Antibody side chains against a bacterial restriction endonuclease

How can an antibody grip a surface where greasy side chains lie among charged ones? Covering isoleucine and leucine sheds water favorably, but burying a carboxylate without a partner is costly. That was the problem on this restriction endonuclease from Gammaproteobacteria, at a site formed mainly by strands and a helical stretch. All structures and outcomes here were computed, and none was measured in an assay.

The target: MKIEVACLKNASTKDKGDLLEGLSKKLLEAQGYVVINEIRIVGAELDLLCKHKISGKEIYVECKAQKENIASSILRQLWGTVESEEYNEGWLITTSEFTKDAKGFIEKWKQKPKDKSARLSFYSPQDVIDSLISASTALLTMQQMS

The starting antibody Fv: VH: QVQLVQSGAEVKKPGSSVKVSCKASGYNIRQYSMHWVRQAPGQGLEWIGYIDPKHGSTEYNQKFKDKATITADESTNTAYMELSSLRSEDTAVYYCARFHFGFRYWGQGTLVTVSS VL: DIQMTQSPSTLSASVGDRVTITCSASSSTSDLHWYQQKPGKAPKLLIYTTKYLKSGVPARFSGSGSGTEFTLTISSLQPDDFATYYCHQLSEYPSTFGQGTKVEVK

Structure prediction before any mutation:
């Protein structure tokens, strides 16, 4: 599974965006979400609106494959959107590195009570791959037990 | 809390120009496109165009391409639309609106009246 | 350009009536939205992406459709619902609105 992440290292911004889109949609499907709408922004940005097939939870997903590091202002804006639109969760999925201040924001966020900390998720490409491996293992186990 | 506050009503003579402002609060205008929509008296809604400040891109309805110029100033968190060579048929209420899976936030509207 | 045609243009109804407004697109769209507008006010989003209610919108509003044919339904009209309604697409530029449907007191 690390082969796909290694391909992202050397890809153009457009190629990174295309691969990230595919991985992100697979992750969402594996977790029971349907993409109900999207906004494609010029460059390597994609915004997704998703609903869970069973729970009906609505989540807002930002996919970013930019060269610039992700600043903490981007994370605060994501939370602002989740809060103002009353989404259940917000996800950031990115090939980009985080600034020092953004890493600090994430660390502090994860220390919050679970009812708030669970409302934002932060995925690197490796995190997406790791989540897909875990989902595939669970599905194989269920198939083998049937 | 997201809010869009527009400049006040304008009365203009034919041939002049007007610049309508739309000041955003509760978010950074760099993050979302800002659209402009007009409504002539007793008429429906017409899309004029948008600006994406992050990428510096604009898109215009062909009807308004030579009429409207949309800009943004990130330092004041304000979008602008300038209408040139005003004519009586340009009399309308002009709205700014932020798109996010539908136009979820609208300015209060700016009435531009063009009379001779 | 995608033309959006609403029907009817004007609808007279009484409180409690079931109201149905249709929107026809000249070509397929998947990014369709519905707005309510009252005189002197900015439009207000009711339904995004064909069928999903904006937060705070009463459950008597519903949307349906796909492709080129879309419907806004008010299951039991209330006094607050007398207004003009617009459908809207942003699947392609230029973004376009229907001409509007005015719902007025019978």
């Amino acid at each position: 599974m690390k082969i796909e992440v290694a391909c992202l290292k050397n890809a153009s911004t457009k190629d990174k965006g295309d691969l990230l889109e595919g991985l992100s949609k697979k992750l969402l499907e594996a977790q029971g979400y349907v993409v109900i709408n999207e906004i494609r922004i010029v460059g390597a940005e994609l915004d997704l609106l998703c609903k869970h097939k069973i729970s009906g939870k609505e989540i807002y997903v930002e996919c970013k494959a930019q060269k610039e590091n992700i600043a903490s202002s981007i994370l605060r804006q994501l939370w602002g959107t989740v809060e103002s639109e009353e989404y259940n969760e917000g996800w950031l999925i990115t090939t980009s590195e985080f600034t020092k201040d953004a890493k600090g924001f994430i660390e502090k966020w994860k220390q919050k009570p679970k009812d708030k900390s669970a409302r934002l998720s932060f995925y690197s490409p490796q995190d997406v791959i790791d989540s897909l491996i875990s989902a595939s293992t669970a599905l194989l186990t269920m198939q083998q037990m049937s | 809390q997201v809010q869009l506050v527009q400049s006040g009503a304008e009365v203009k003579k034919p041939g002049s120009s007007v610049k309508v402002s739309c000041k955003a609060s509760g978010y950074n205008i760099r993050q979302y496109s800002m659209h402009w929509v007009r409504q002539a008296p007793g008429q429906g809604l017409e899309w004029i165009g948008y600006i994406d400040p992050k990428h510096g891109s604009t898109e215009y309805n062909q009807k308004f391409k030579d009429k409207a110029t949309i800009t943004a100033d990130e330092s004041t968190n304000t979008a602008y639309m300038e209408l040139s060579s005003l004519r009586s048929e340009d009399t309308a209420v002009y709205y700014c609106a932020r798109f996010h899976f539908g136009f979820r936030y609208w300015g209060q509207g700016t009435l531009v009246t063009v009379s001779s | 350009d995608i033309q959006m045609t609403q029907s009817p243009s004007t609808l007279s109804a009484s409180v409690g009536d079931r109201v149905t407004i249709t929107c026809s697109a000249s070509s397929s769209t998947s990014d369709l939205h519905w707005y309510q507008q009252k005189p002197g006010k900015a439009p207000k989003l009711l339904i995004y992406t064909t069928k999903y209610l904006k937060s705070g919108v009463p459950a008597r509003f519903s949307g349906s459709g796909s492709g080129t044919e879309f419907t806004l339904t008010i299951s039991s009209l209330q006094p607050d619902d007398f207004a003009t309604y617009y459908c809207h697409q942003l699947s392609e530029y230029p973004s376009t609105f229907g001409q509007g449907t005015k719902v007025e007191v019978k």

Residues are numbered sequentially along each chain, without an antibody numbering scheme. The antibody's residues are marked VH or VL. Each step was compared with the parent sequence, the best design up to that point.

1. We began with VL Tyr52Val + Ser55Leu. In CDR-L2, Tyr52 lay against the target's Ile36 and Lys51, and Ser55 hydrogen-bonded to its Glu86. The pair was predicted to be severely damaging. No reliable complex emerged, perhaps because valine lacked the ring's reach, or because leucine offered the carboxylate no hydrogen bond.

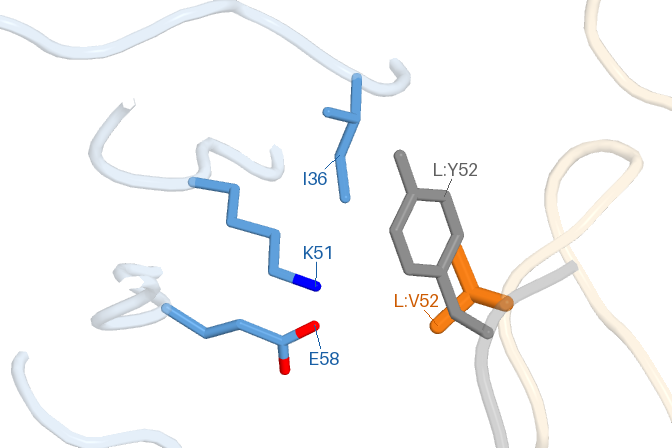
VL Tyr52Val near the target's Ile36, Lys51 and Glu58, with the old side chain gray, the new one orange and target residues blue. In every panel, a dashed line is a polar contact in that particular model; the text goes by what most predictions agree on, which may be fewer bonds.

2. Next came VL Tyr48Trp + Tyr52His. Tyr48, a framework residue, touched the target's Leu49 and hydrogen-bonded to Glu58, while Tyr52 covered Ile36 and Lys51. The variant came out far behind in the prediction. The model could not place it with confidence, so keeping both positions aromatic was apparently not enough.

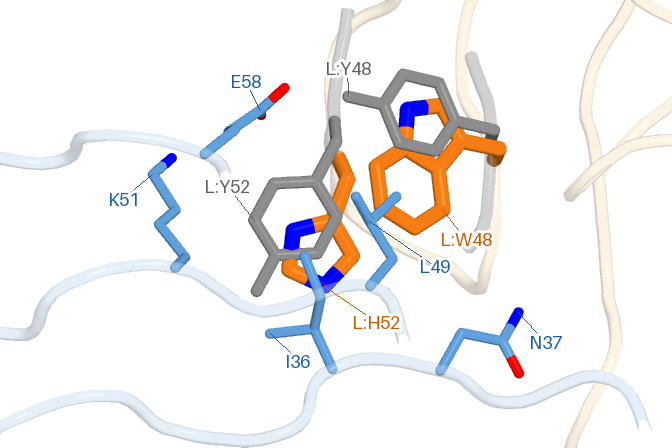
VL Tyr48Trp + Tyr52His beside the target's Ile36, Asn37, Leu49, Lys51 and Glu58.

3. VH Arg30Thr + VL Ser30Lys + VL Glu92Gly altered residues in CDR-H1, CDR-L1 and CDR-L3 that had no lasting contact with the target. These changes were predicted to be tolerated, with no real gain. The replacements made no steady contacts either, which probably explained why shifting the charges mattered so little. The parent sequence stayed.

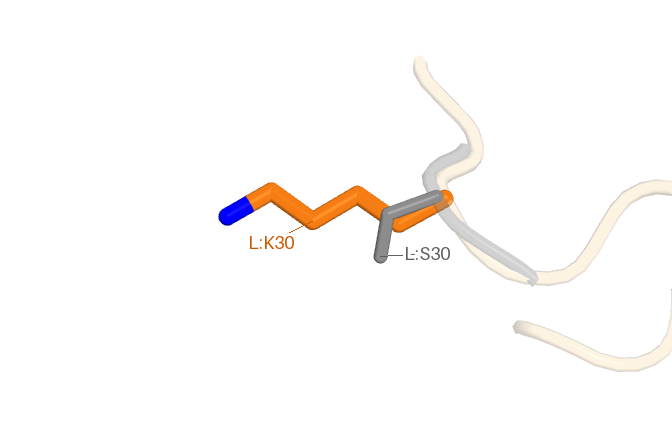
VL Ser30Lys, with no target residue close enough to draw.

4. VH Phe101Tyr added a hydroxyl to the CDR-H3 ring that nestled among the target's Asn37, Glu38, Ile39, Asp47, Leu49 and Tyr60. By the model, this design was much less likely to bind. It had no dependable pose. Since this change came alone, we could infer a closely fitted niche, where the hydroxyl may have lacked room or a partner.

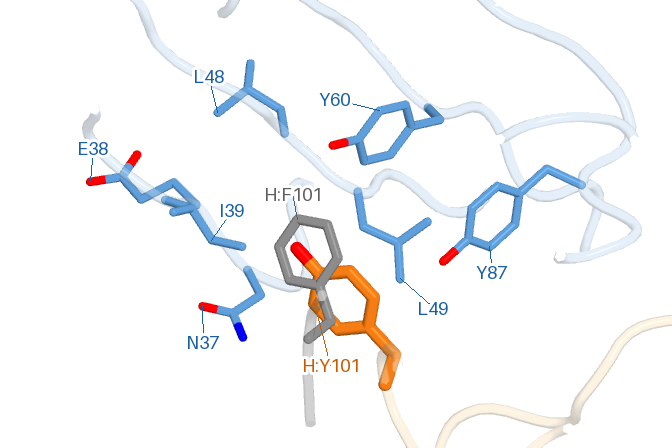
VH Phe101Tyr among the target's Asn37, Glu38, Ile39, Leu48, Leu49, Tyr60 and Tyr87.

5. VH Phe99Met + Arg104Met + Tyr105Trp reworked CDR-H3. Phe99 rested on the target's Ile39, Arg104 formed a salt bridge with Glu85, and Tyr105 touched and hydrogen-bonded to that same glutamate. The combination was predicted to impair binding sharply. The docking became uncertain. Taking both a charge and a hydroxyl from beside Glu85 was a plausible cause, though the changes could not be separated.

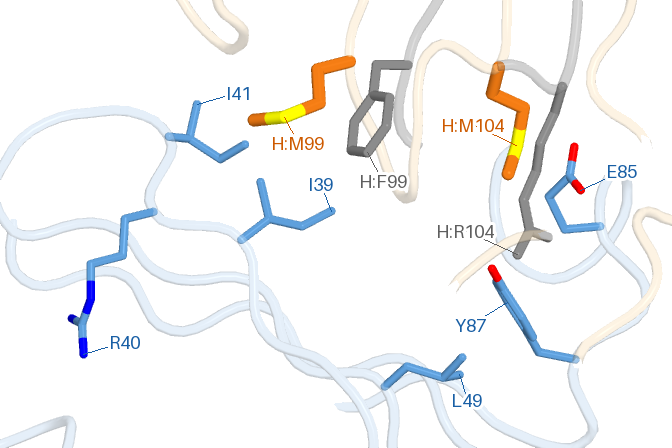
VH Arg104Met and Phe99Met near the target's Ile39, Arg40, Ile41, Leu49, Glu85 and Tyr87.

6. VL Leu90Gln put an amide in CDR-L3, where leucine had no regular contact with the target. The prediction was about level with the parent sequence, which was retained. Glutamine found no partner either, and although VH His100 now touched the target's Thr81, that brought no evident benefit.

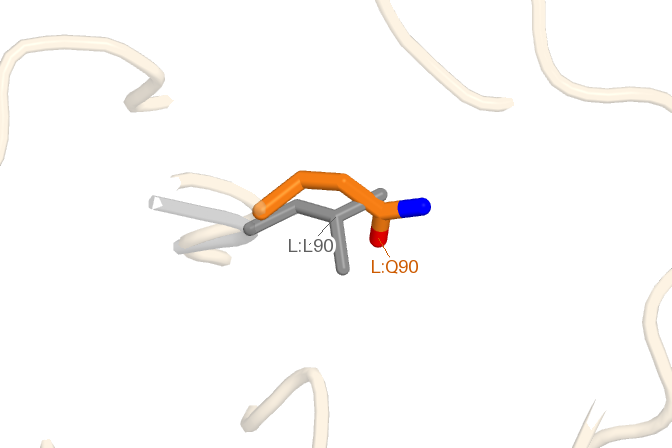
VL Leu90Gln, with no target residue within drawing range.

7. VH Phe101Leu + VL Thr49Phe changed the ring beside the target's Ile39, Leu49 and Tyr60, and a CDR-L2 threonine that touched and hydrogen-bonded to Asn37. This variant was predicted to bind far more weakly. No convincing arrangement was found. Leucine may have filled the flat ring's niche poorly, while phenylalanine at VL 49 added bulk and removed a hydroxyl.

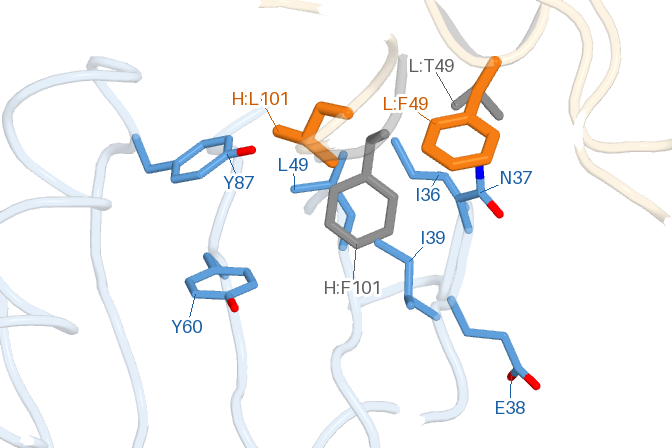
VH Phe101Leu + VL Thr49Phe, laid onto the earlier design's pose, near the target's Ile36, Asn37, Glu38, Ile39, Leu49, Tyr60 and Tyr87.

8. In VL Asp31Tyr + Leu90Gln + Glu92Asn, only Asp31 of CDR-L1 had engaged the target, through a hydrogen bond to Asn37. The set was predicted to be advantageous and became the parent sequence. Tyr31 lay across the target's Asn37 and Glu38, and Gln90 hydrogen-bonded to Asn37 and the backbone of Glu38. Asn92 made no steady contact, and VH His100 again reached Thr81. Because Leu90Gln alone had been neutral, its new bonds seemed to depend on the accompanying changes. Removing acids from the approach to an acidic surface may also have helped.

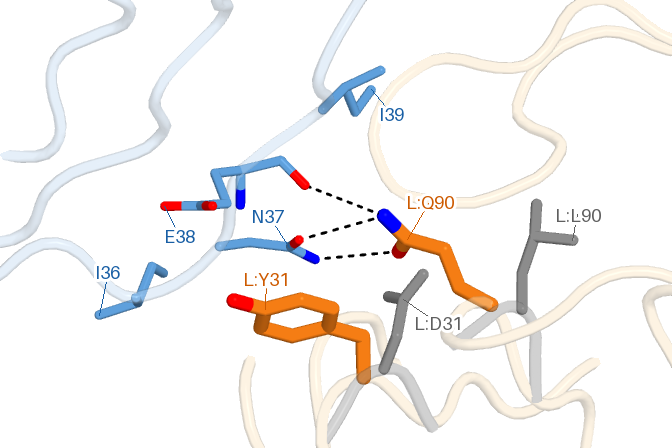
VL Asp31Tyr and Leu90Gln beside the target's Ile36, Asn37, Glu38 and Ile39.

9. VH Phe101Ser + VL Tyr31His shrank the ring in the niche around the target's Ile39 and Leu49, and the one covering Asn37 and Glu38. The result fell well behind in the prediction, without a trustworthy pose. Serine presumably left the niche largely empty, although histidine may have shared the blame.

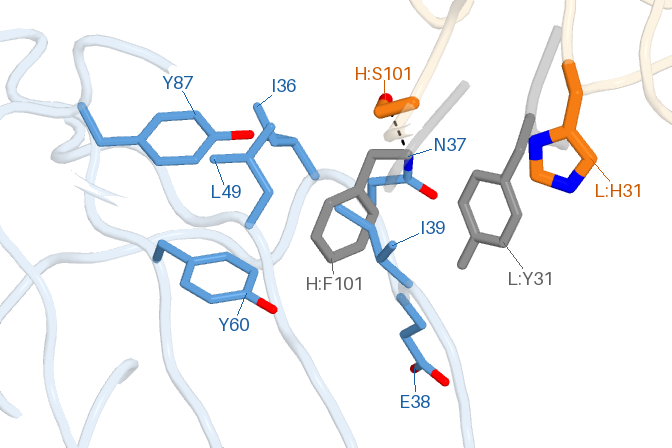
VH Phe101Ser + VL Tyr31His near the target's Ile36, Asn37, Glu38, Ile39, Leu49, Tyr60 and Tyr87.

10. We then came to VH Ser57Gly + VH Arg98Lys + VL Ser55Gly. Ser57 only grazed the target's Val42, Arg98 brushed Glu85, and Ser55 hydrogen-bonded to Glu86. The changes were predicted to impair binding. Lys98 remained marginally in touch with Glu85, and neither glycine held a contact. The lost hydrogen bond or looser loops could have been responsible.

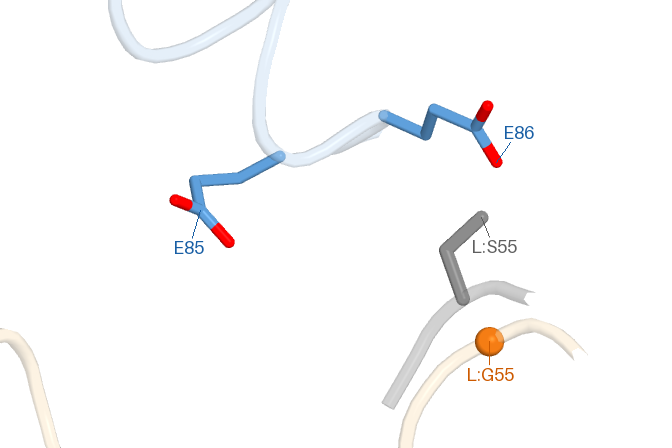
VL Ser55Gly beside the target's Glu85 and Glu86.

11. VL Thr49Ile + Tyr52His changed the CDR-L2 residues flanking the target's Ile36. Thr49 also hydrogen-bonded to Asn37, and Tyr52 touched Lys51. The model judged this variant far less likely to bind and settled on no clear complex. Isoleucine kept threonine's branching but lost its hydroxyl, and histidine offered a smaller, more polar ring. Either might have weakened this patch.

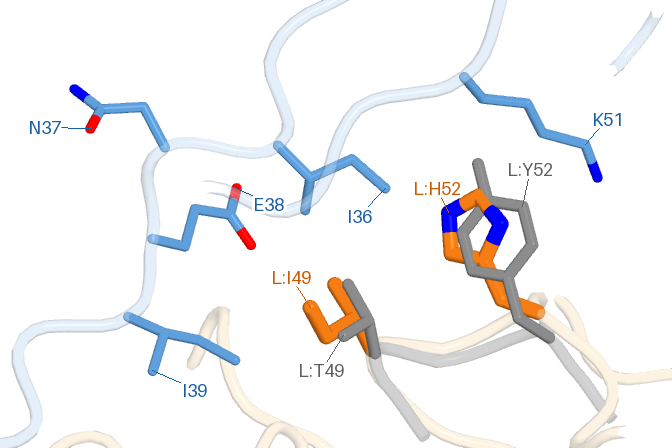
VL Thr49Ile + Tyr52His near the target's Ile36, Asn37, Glu38, Ile39 and Lys51.

12. VH Arg104Asn replaced the side chain that formed a salt bridge with the target's Glu85 and, in this parent sequence, a hydrogen bond with Tyr87. On its own, the change was predicted to be highly damaging. The binding mode was left unresolved. Together with the methionine in step 5, this suggested that Glu85 needed a long, positively charged partner here.

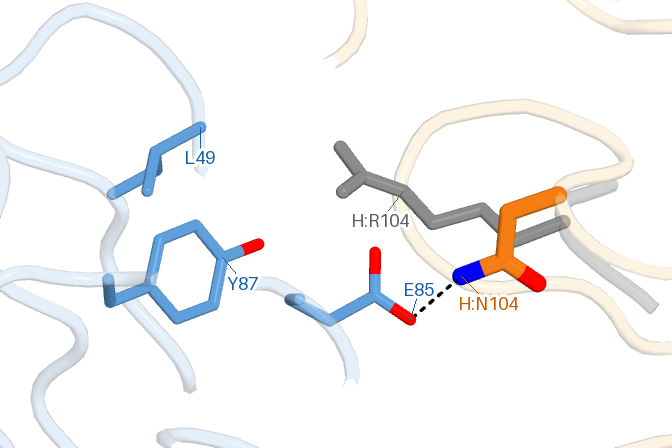
VH Arg104Asn near the target's Leu49, Glu85 and Tyr87.

13. VL Tyr31Asn + Tyr52Asp + Gln90Ser shortened side chains along the target's strands. Tyr31 and Gln90 had engaged Asn37 and Glu38, and Tyr52 had covered Ile36 and Lys51. Much weaker binding was predicted, and no pose was credible. Aspartate might have paired with Lys51, but any such benefit was probably outweighed by the loss of ring surface and reach.

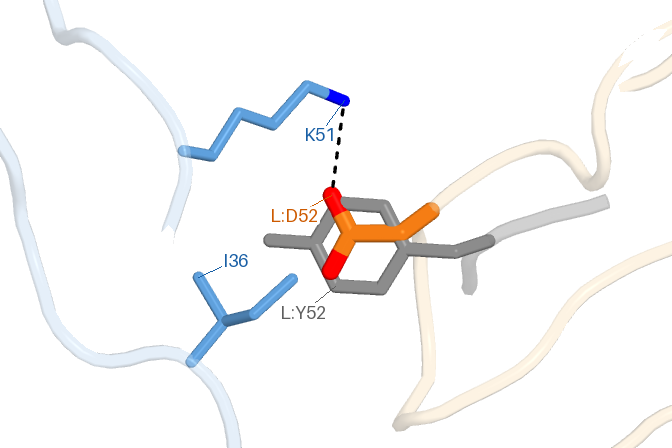
VL Tyr52Asp beside the target's Ile36 and Lys51.

14. VH Tyr32Phe removed a CDR-H1 hydroxyl, where tyrosine had hydrogen-bonded to the target's Thr81. This design came out ahead in the prediction and was carried forward. Phe32 packed against Thr81, VH Gln31 gained hydrogen bonds to Thr81 and the backbone of Gln77, and VH His55 gained one to Glu45. The plain ring may have seated better on the helix, leaving its neighbor to satisfy the threonine.

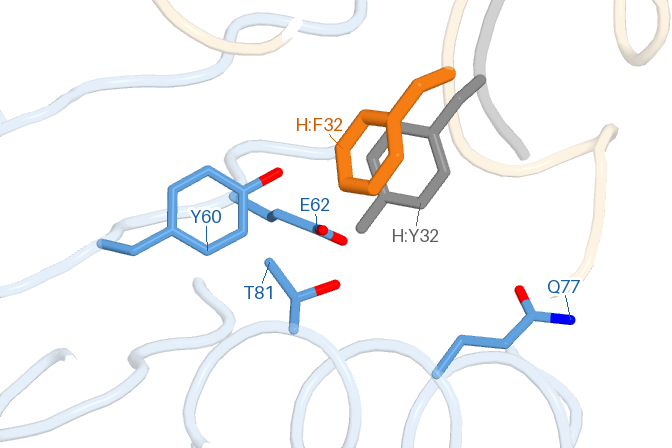
VH Tyr32Phe near the target's Tyr60, Glu62, Gln77 and Thr81.

15. VH Gln31Leu + VL Pro94Leu replaced the glutamine that touched the target's Gln77 and hydrogen-bonded to its backbone and to Thr81, along with a CDR-L3 proline that had no stable contact. The pair was predicted to improve binding and became the parent sequence. Leu31 lay on the target's Gln77 and Gly80, while Leu94 stayed out of steady contact. VH Phe32 extended onto Ser84 and Glu85, VH Lys54 switched its salt bridge from Glu45 to Glu62, and VH His55 let go of Val42. Leucine may have suited the flat spot that glycine left on the helix, but removing proline could also have reshaped CDR-L3.

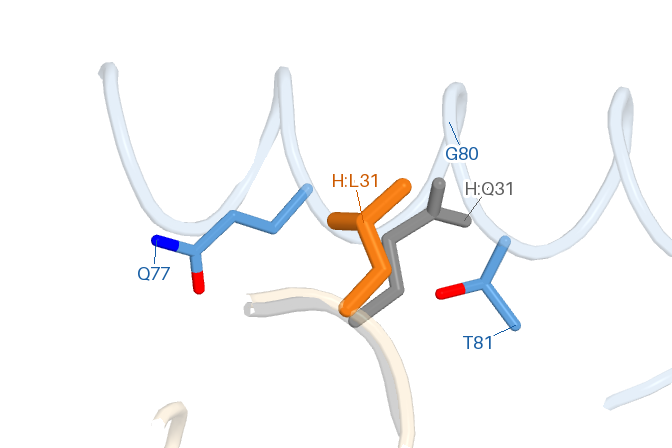
VH Gln31Leu near the target's Gln77, Gly80 and Thr81, with the old binder laid onto the new pose.

16. VH Leu31Gln + VL Asn92Gly changed the leucine on the target's Gln77 and Gly80, and an asparagine that by now touched Arg40 and hydrogen-bonded to its backbone. The variant was less likely to bind, by the model. Gln31 kept only Gln77, and Gly92 just skimmed Ile39. VH Phe32 lost Ser84 and Glu85, and VL Tyr48 lost a hydrogen bond to Lys51. This fitted a role for leucine on the helix, though losing the Arg40 contact could equally have mattered.

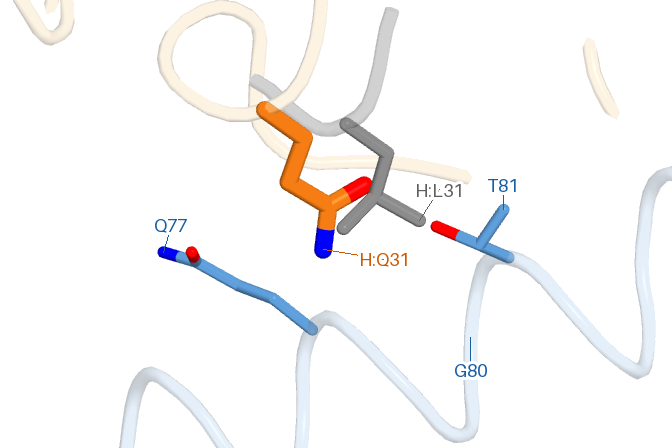
VH Leu31Gln beside the target's Gln77, Gly80 and Thr81.

The best design overall came from step 15. It carried VH Gln31Leu + Tyr32Phe and VL Asp31Tyr + Leu90Gln + Glu92Asn + Pro94Leu, had a confidently modelled interface, and finished far ahead of the start in the prediction.

Its sequence: VH: QVQLVQSGAEVKKPGSSVKVSCKASGYNIRLFSMHWVRQAPGQGLEWIGYIDPKHGSTEYNQKFKDKATITADESTNTAYMELSSLRSEDTAVYYCARFHFGFRYWGQGTLVTVSS VL: DIQMTQSPSTLSASVGDRVTITCSASSSTSYLHWYQQKPGKAPKLLIYTTKYLKSGVPARFSGSGSGTEFTLTISSLQPDDFATYYCHQQSNYLSTFGQGTKVEVK

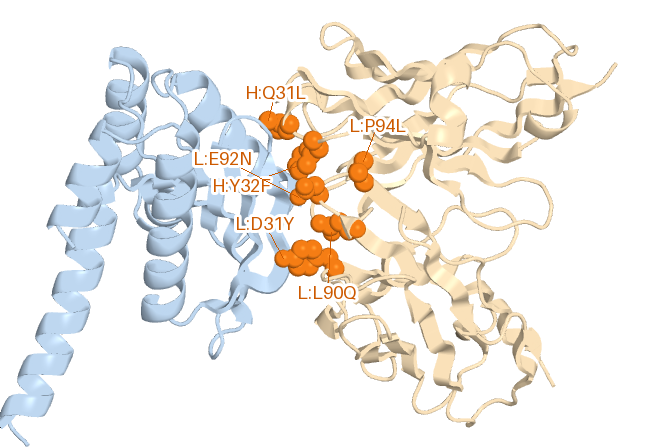
The whole final complex, with the target pale blue, the binder pale orange and side chains that differ from the start as orange spheres.

So what did this target want? The predictions favored phenylalanine at VH 101, fitted among the target's Ile39, Leu49 and Tyr60, and arginine at VH 104, paired with Glu85. On the target's helix they favored phenylalanine over tyrosine at VH 32 and, less certainly, leucine at VH 31. Along its strands, where the evidence came from combined changes, they favored tyrosines at VL 31, 48 and 52, with VL Thr49, Gln90 and Asn92 supplying hydrogen bonds to Asn37 and the Arg40 backbone. They argued against adding a hydroxyl at VH 101, removing the charge at VH 104, shrinking the contacting rings, or trading the hydroxyl at VL 49 for hydrophobic bulk.